Mutating a nanobody against a Sphingomonas glyoxalase

The target was a glyoxalase from Sphingomonas sp. Leaf22: MLSHVTVGVNDVEQARRFYGPILDVLGLKPRFADAAWAGWQPPAGDRPLFIVTRPFDGGEAAVGNGQMIALLADKRATVDRCHALAMQLGGTDAGQPGVRPHYHPDYYGAYFRDPDGNKLCVCCHLPE

The starting binder was a 112-residue nanobody (VHH): EVQLVESGGGLVQAGGSLRLSCVASGIIVETSALAWYRQPPGNERDWVATIAGELTVYADSVKGRFTVSRDNAKNTLYLQMNSLEPEDTATYYCWDYDNFIWGQGTLVTVSS

In silico complex, binder last:
């Protein structure tokens, strides 16, 4: 089980405006914030946390090649809403919502990048 | 410095309407990302609706019944609640994404 995941960002206030509405749609709840970081907890339970943070060394945030965090959605409509929100909140498209049968028959996912270029996925595994 | 003050809660019969207000100071409502949350008695806070720029988004449980809006001259966020159901009974909070700040809340009780 994961305790938490972190996403490196250059502007925590901007990241809160980007992730906050998306994570609300996914049912995560705001837990803490200050100038250096912000965190959200799952709708039930305590862990894992989703965290945006300035890099520890004070330098610019950098995207790791091949890194992606996938967030679980309860239904395909939620995937669609999160991707649409990401587009309107300053993100960029990295894969339109859709079925991707090469993973499995029921996989429905969308991909986007945050303003710092970090790749995110929102996906649902349930049949519809 | 930043304050959010909710008002407009009260007792209402099922099927009725209420409009909640969130008066802000220390931020500009027109340009802020803001939300309404609610906490039913004995439960966790749940997201209700978000407004950010021209974007409005609603939780499935309130979609079509609740509307979020602003009055920029009064620096106030509103939640218009129609077709209220007993399940809408909760303390309603205004939320500021930028500052991670809650208001004090306003209680809405929907009787059957």
């Amino acid at each position: 089980m994961l305790s938490h995941v972190t996403v490196g960002v250059n502007d925590v206030e901007q990241a809160r405006r980007f992730y906050g509405p998306i994570l609300d749609v996914l049912g995560l709840k705001p837990r803490f914030a200050d100038a250096a970081w912000a965190g959200w907890q799952p709708p039930a339970g305590d862990r894992p946390l989703f965290i945006v943070t300035r890099p520890f060394d004070g330098g610019e945030a950098a995207v790791g090649n091949g890194q992606m965090i996938a967030l679980l959605a309860d239904k395909r409509a939620t995937v669609d809403r999160c991707h649409a929100l990401a587009m309107q909140l300053g993100g960029t498209d990295a894969g339109q919502p859709g079925v991707r049968p090469h993973y499995h028959p029921d996989y429905y996912g969308a991909y986007f990048r945050d303003p710092d270029g970090n790749k995110l996925c929102v996906c649902c595994h349930l049949p519809e | 410095e930043v304050q959010l003050v909710e008002s407009g809660g009260g007792l209402v019969q099922a099927g009725g309407s209420l409009r909640l207000s969130c008066v802000a100071s220390g931020i500009i409502v027109e340009t802020s990302a803001l939300a309404w949350y609610r906490q039913p008695p004995g439960n966790e806070r749940d997201w209700v609706a978000t407004i950010a720029g021209e974007l409005t988004v609603y939780a499935d449980s309130v979609k079509g019944r609740f509307t979020v809006s602003r009055d920029n001259a009064k620096n106030t966020l509103y939640l218009q609640m129609n077709s209220l159901e007993p399940e809408d009974t909760a303390t309603y909070y205004c939320w500021d994404y930028d500052n991670f700040i809650w208001g004090q809340g306003t209680l809405v009780t929907v009787s059957s």

All structures and binding outcomes here were computed, and none was measured. Residues are numbered sequentially along each chain, not by an antibody scheme.

The nanobody sat across target helices and neighbouring strands. In its CDR3, W95 rested on target P30, Y97 lay along a helix, D98 paired with target R17, and F100 reached the strands. CDR2 covered target P21 and L85. From the framework, Y37 and W47 met target D24, while D46 and D60 paired with target lysine and arginine side chains. Each trial mutated the incumbent, the best binder so far.

Trial 1. Upon T31L/Y97T, the complex was predicted to form far less readily. In CDR1, T31 had made a backbone hydrogen bond to target R17. In CDR3, Y97 had covered target G20, P21 and D24 and hydrogen-bonded to D24 and, through backbone, R16. The variant had no reliable placement. Threonine is probably too short to replace that ring, though either mutation could have been responsible.

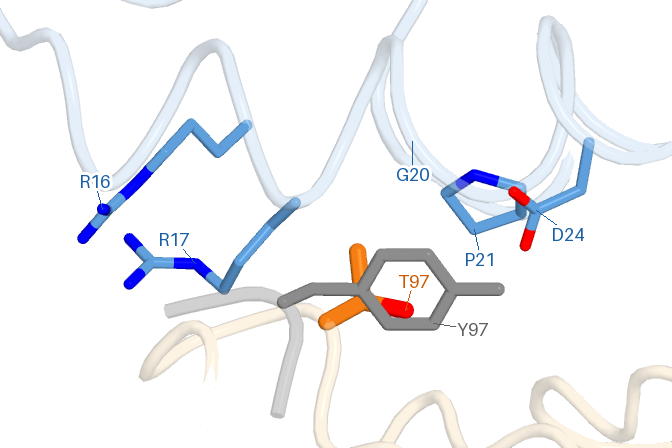
Y97T beside target R16, R17, G20, P21 and D24, with the old side chain gray, the new one orange and target residues blue. Dashes in these pictures mark polar contacts in a single prediction; only those that persist from model to model count as bonds in the text.

Trial 2. The short version for A33G/L55Y: likely much worse binding. Binder A33, in CDR1, had grazed target R17, and L55, in CDR2, had leaned on target L85. No dependable pose emerged. Glycine adds backbone flexibility and tyrosine adds bulk, but their effects were not separated.

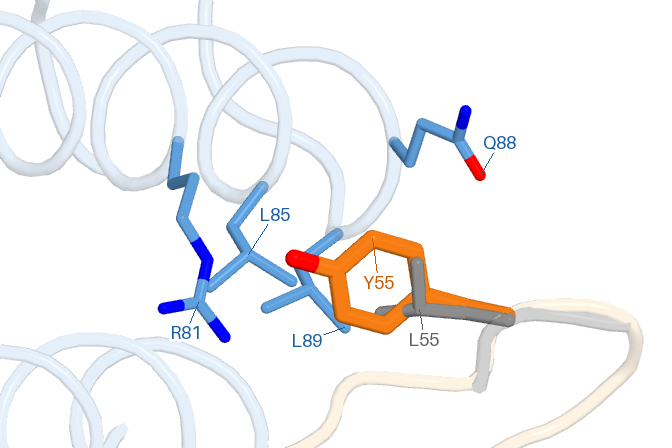
L55Y, laid onto the earlier pose, near target R81, L85, Q88 and L89.

Trial 3. With L55Y/Y58A, both in CDR2, the modelled hold on the target was about unchanged, and the incumbent stayed. Y55 spread from target L85 to A84 and Q88, and binder E44 gained a salt bridge to target K29. A58 lost the backbone hydrogen bond to target R81, perhaps cancelling those gains. Tyrosine could evidently fit at 55, casting suspicion on A33G in the previous trial.

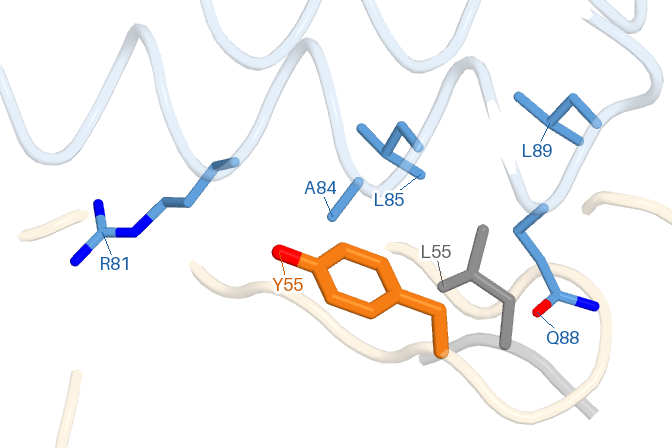
L55Y with target R81, A84, L85, Q88 and L89.

Trial 4. There was reason to expect that Y97W/F100W, in CDR3, made binding neither stronger nor weaker. W97 lay against target R16, R17, G20 and P21 without the hydrogen bond to D24. F100 had nestled among target R16, P30, F32, A33, A38 and W40, whereas W100 touched only E13 and R16. Binder T31, R45 and T50 also lost contacts. The larger rings seemed to settle differently for no net benefit, and neither was kept.

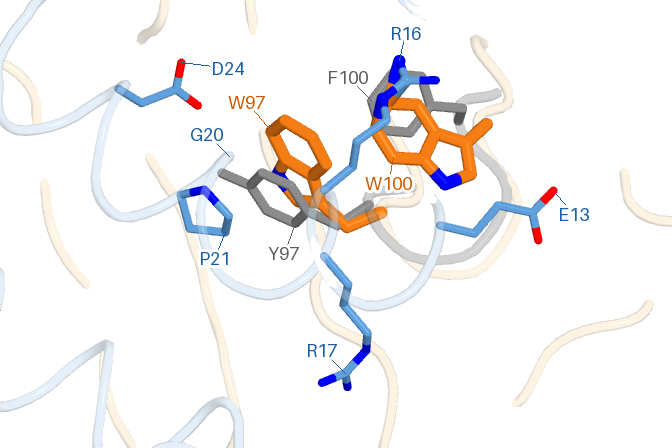
Y97W/F100W, with the old binder laid onto the new pose, near target E13, R16, R17, G20, P21 and D24.

Trial 5. In terms of predicted binding, W95E was a large step backward from the incumbent. This CDR3 tryptophan had packed against target P30, and with glutamate the binder found no convincing position. Aromatic faces suit proline rings, so a smaller, charged side chain was plausibly a poor substitute.

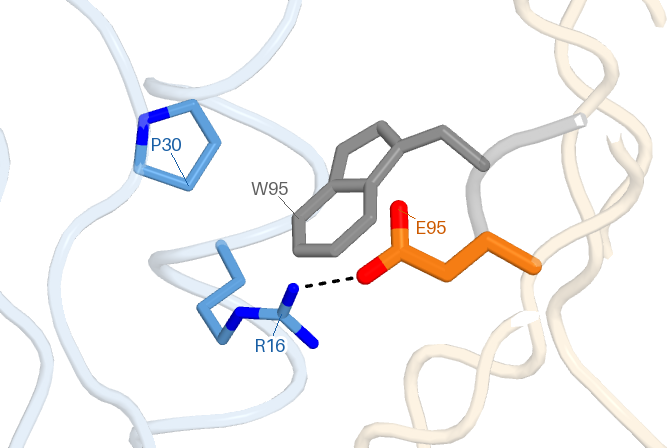
W95E near target R16 and P30.

Trial 6. Upon Y97F/N99Y, in CDR3, the modelled complex formed much less readily. N99 had only brushed target R16, while Y97 had bonded to target D24. The variant could not be placed with confidence, and either the missing hydroxyl or the added bulk might have been the cause.

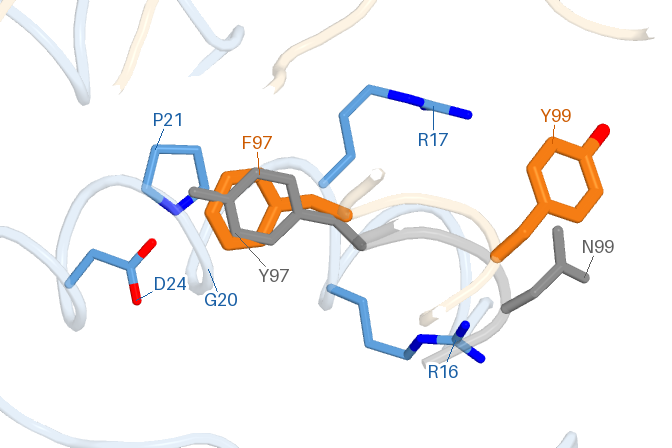
Y97F/N99Y near target R16, R17, G20, P21 and D24.

Trial 7. The short version for F100L: likely no change in binding, so the incumbent remained. Leucine gave up the strand pocket around target F32 and W40 and touched just E13 and R16. Binder T31, Y37 and R45 each lost a contact too. The contacts did not explain why this cost so little.

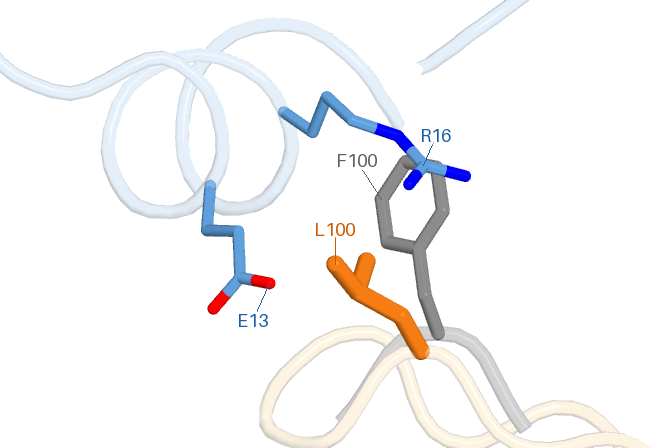
F100L, with the old binder laid onto the new pose, beside target E13 and R16.

Trial 8. With L55F/F100Y, the predicted hold loosened sharply. No trustworthy pose replaced the one in which L55 met target L85 and F100 filled the strand pocket. A hydroxyl might be awkward to bury in that largely nonpolar pocket, but the ring at 55 could also have contributed.

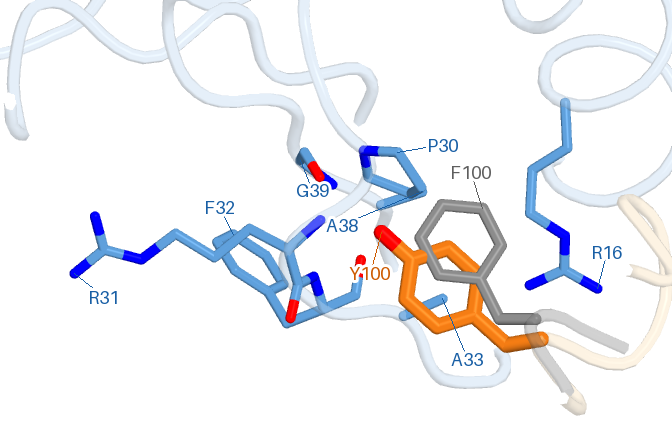
F100Y, laid onto the earlier pose, among target R16, P30, F32, A33 and A38.

Trial 9. There was reason to expect that Y97F alone made binding far weaker. Removing just the hydroxyl, the likely partner of target D24, left no credible pose and was enough to account for trial 6. Yet W97 had managed without that bond in trial 4, perhaps helped by its broader ring or by the accompanying mutation.

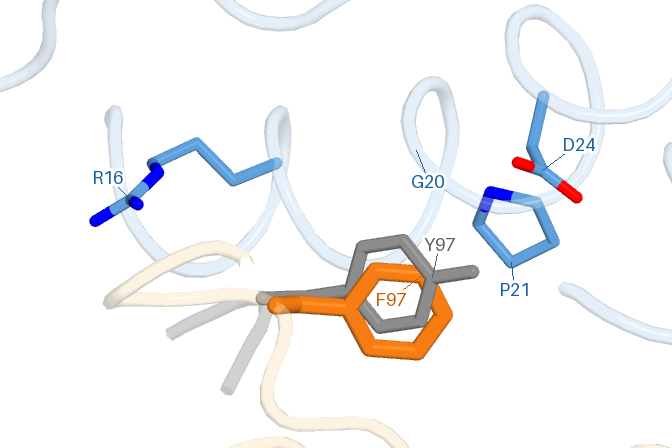
Y97F beside target R16, G20, P21 and D24.

Trial 10. In terms of predicted binding, F100W was an improvement, and it became the incumbent. With Y97 retained, W100 kept phenylalanine's partners, target R16, P30, F32, A33, A38 and W40, and binder E44 gained a salt bridge to target K29. The larger ring may have filled the pocket more fully. By comparison, Y97W seemed to have masked this benefit in trial 4.

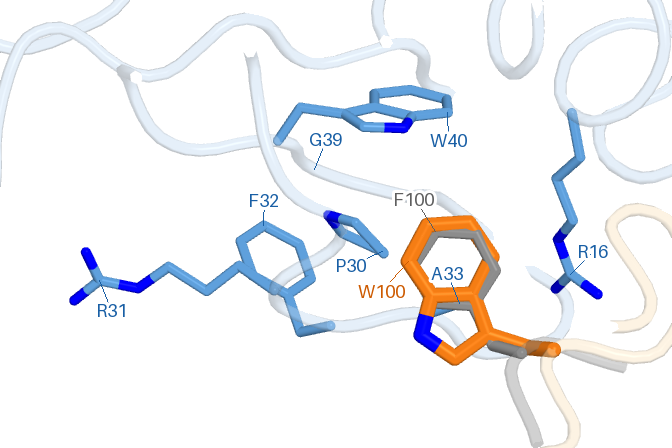
F100W among target R16, P30, F32, A33 and W40.

Trial 11. Upon W95K, the complex was computed to form far less readily. Lysine left target P30 and barely reached D24, and the pose shifted. Binder L55 and W100 picked up contacts, but Y37 came off target P30, and R45 and D46 lost target K29. With both charges failing at 95, the missing ring looked like the common cause.

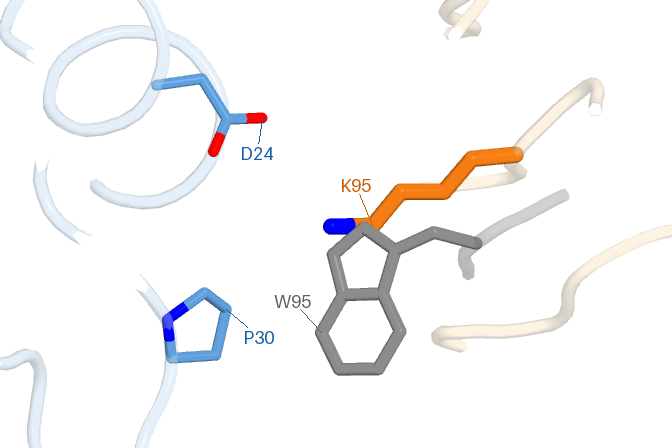
W95K near target D24 and P30.

Trial 12. The short version for A59W/W95I: likely far worse binding. Binder A59, in CDR2, had made no steady contact, while W95 had covered target P30. The variant gave no reliable pose. Losing the ring again was a plausible cause, though new bulk at 59 could not be excluded.

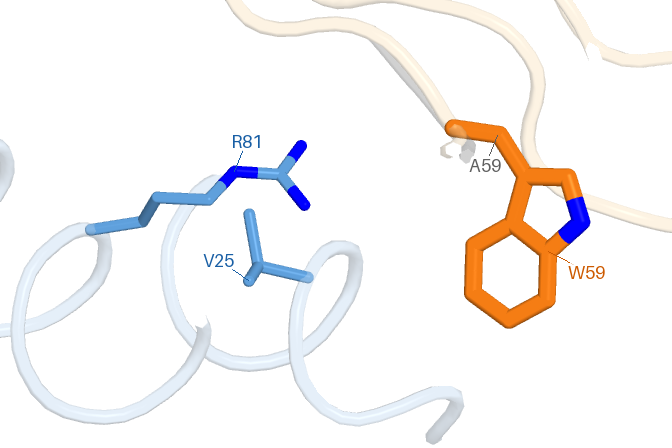
A59W, laid onto the earlier pose, near target V25 and R81.

Trial 13. With I28T, the modelled hold was essentially unchanged, and the mutation was not kept. Neither side chain at this CDR1 position touched the target consistently, which probably made the switch to a polar residue immaterial.

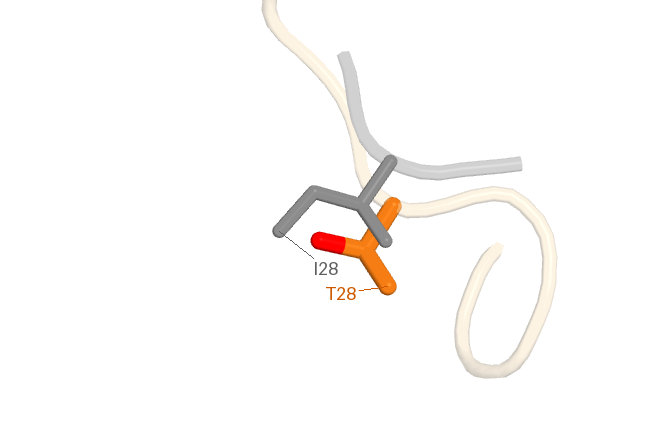
I28T, with no target residue close enough to be drawn.

Trial 14. There was reason to expect that A33V/G53K made binding stronger, and both mutations joined W100 in the incumbent. In CDR1, V33 kept alanine's contact with target R17 and added L89, a natural partner for a branched hydrocarbon. In CDR2, K53 hydrogen-bonded to the backbone of target Q88, where glycine had made no lasting contact. Binder A52, L55 and V57 gained packing on target L89, A84 and V25 respectively, while W102 left target P30. Closer helix coverage probably helped, but neither mutation could be credited alone.

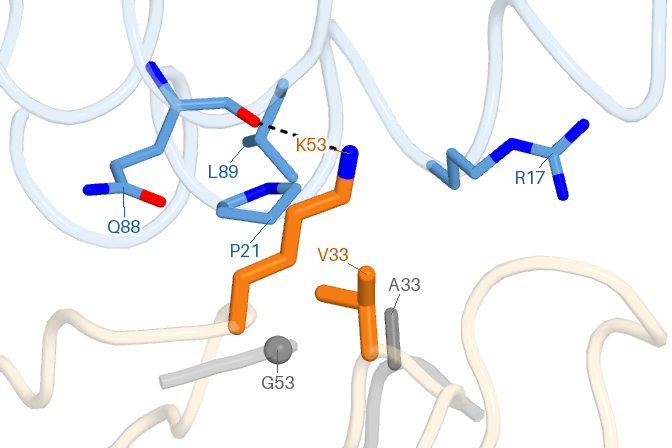
A33V/G53K with target R17, P21, Q88 and L89.

Trial 15. In terms of predicted binding, L55I/Y97W was a step backward. I55 kept leucine's partners, target A84, L85 and Q88, whereas W97 gained target R16 but lost its packing and hydrogen bond with D24. Binder E54 and W100 added contacts, but Y37 and W95 slipped off target P30, and A52 off target L89. Position 97 was the likelier cause, though it was not isolated.

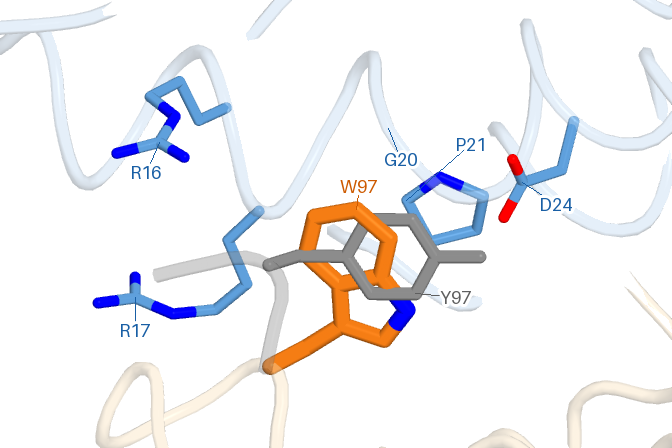
Y97W beside target R16, R17, G20, P21 and D24.

Trial 16. Upon W95L, the complex was predicted to form much less readily. Leucine made no steady target contact, Y97 stopped packing on target D24, and W100 lost target F32 and A38. Hydrophobicity alone was apparently insufficient: the tryptophan may both have covered target P30 and braced its CDR3 neighbours.

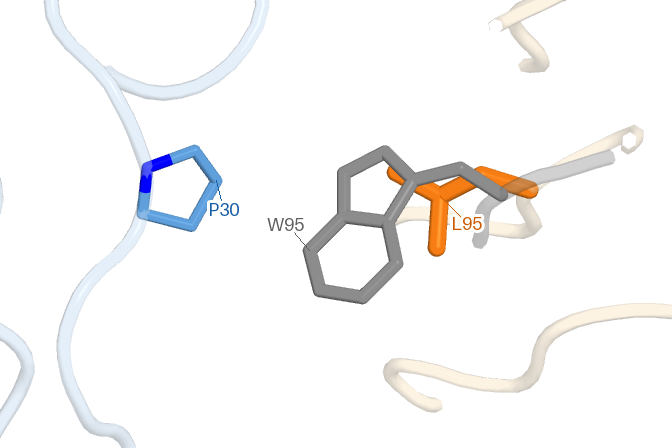
W95L beside target P30.

The best design overall came from trial 14 and carried A33V/G53K/F100W. It had a confidently modelled interface and was predicted to bind far better than the start.

Its sequence was: EVQLVESGGGLVQAGGSLRLSCVASGIIVETSVLAWYRQPPGNERDWVATIAKELTVYADSVKGRFTVSRDNAKNTLYLQMNSLEPEDTATYYCWDYDNWIWGQGTLVTVSS

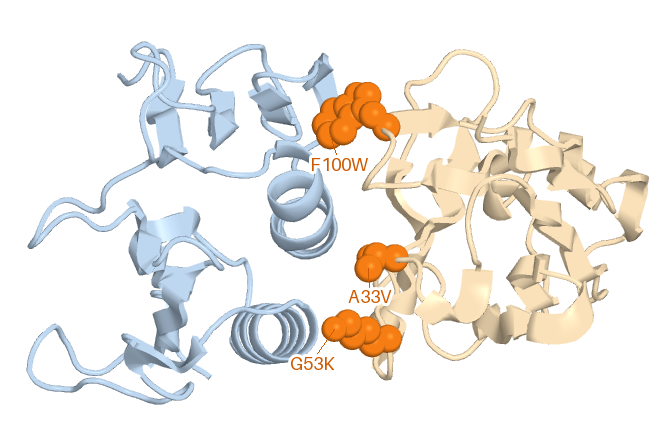
The whole final complex, with the target pale blue, the binder pale orange and side chains that differ from the start as orange spheres.

For this target, the predictions favored three aromatic residues in CDR3: tryptophan at 95 over target P30, tyrosine at 97 bonding to target D24, and tryptophan at 100 in the pocket by target F32 and W40. They also favored, as a pair, a small branched side chain at 33 and lysine at 53, reaching target L89 and Q88. Leucine sufficed at 55. Around this core, binder E44, D60 and D98 offered acidic partners to target K29, K75, R81 and R17, although those positions were never varied. The changes to avoid were charged or aliphatic side chains at 95 and loss of the tyrosine at 97, especially to phenylalanine.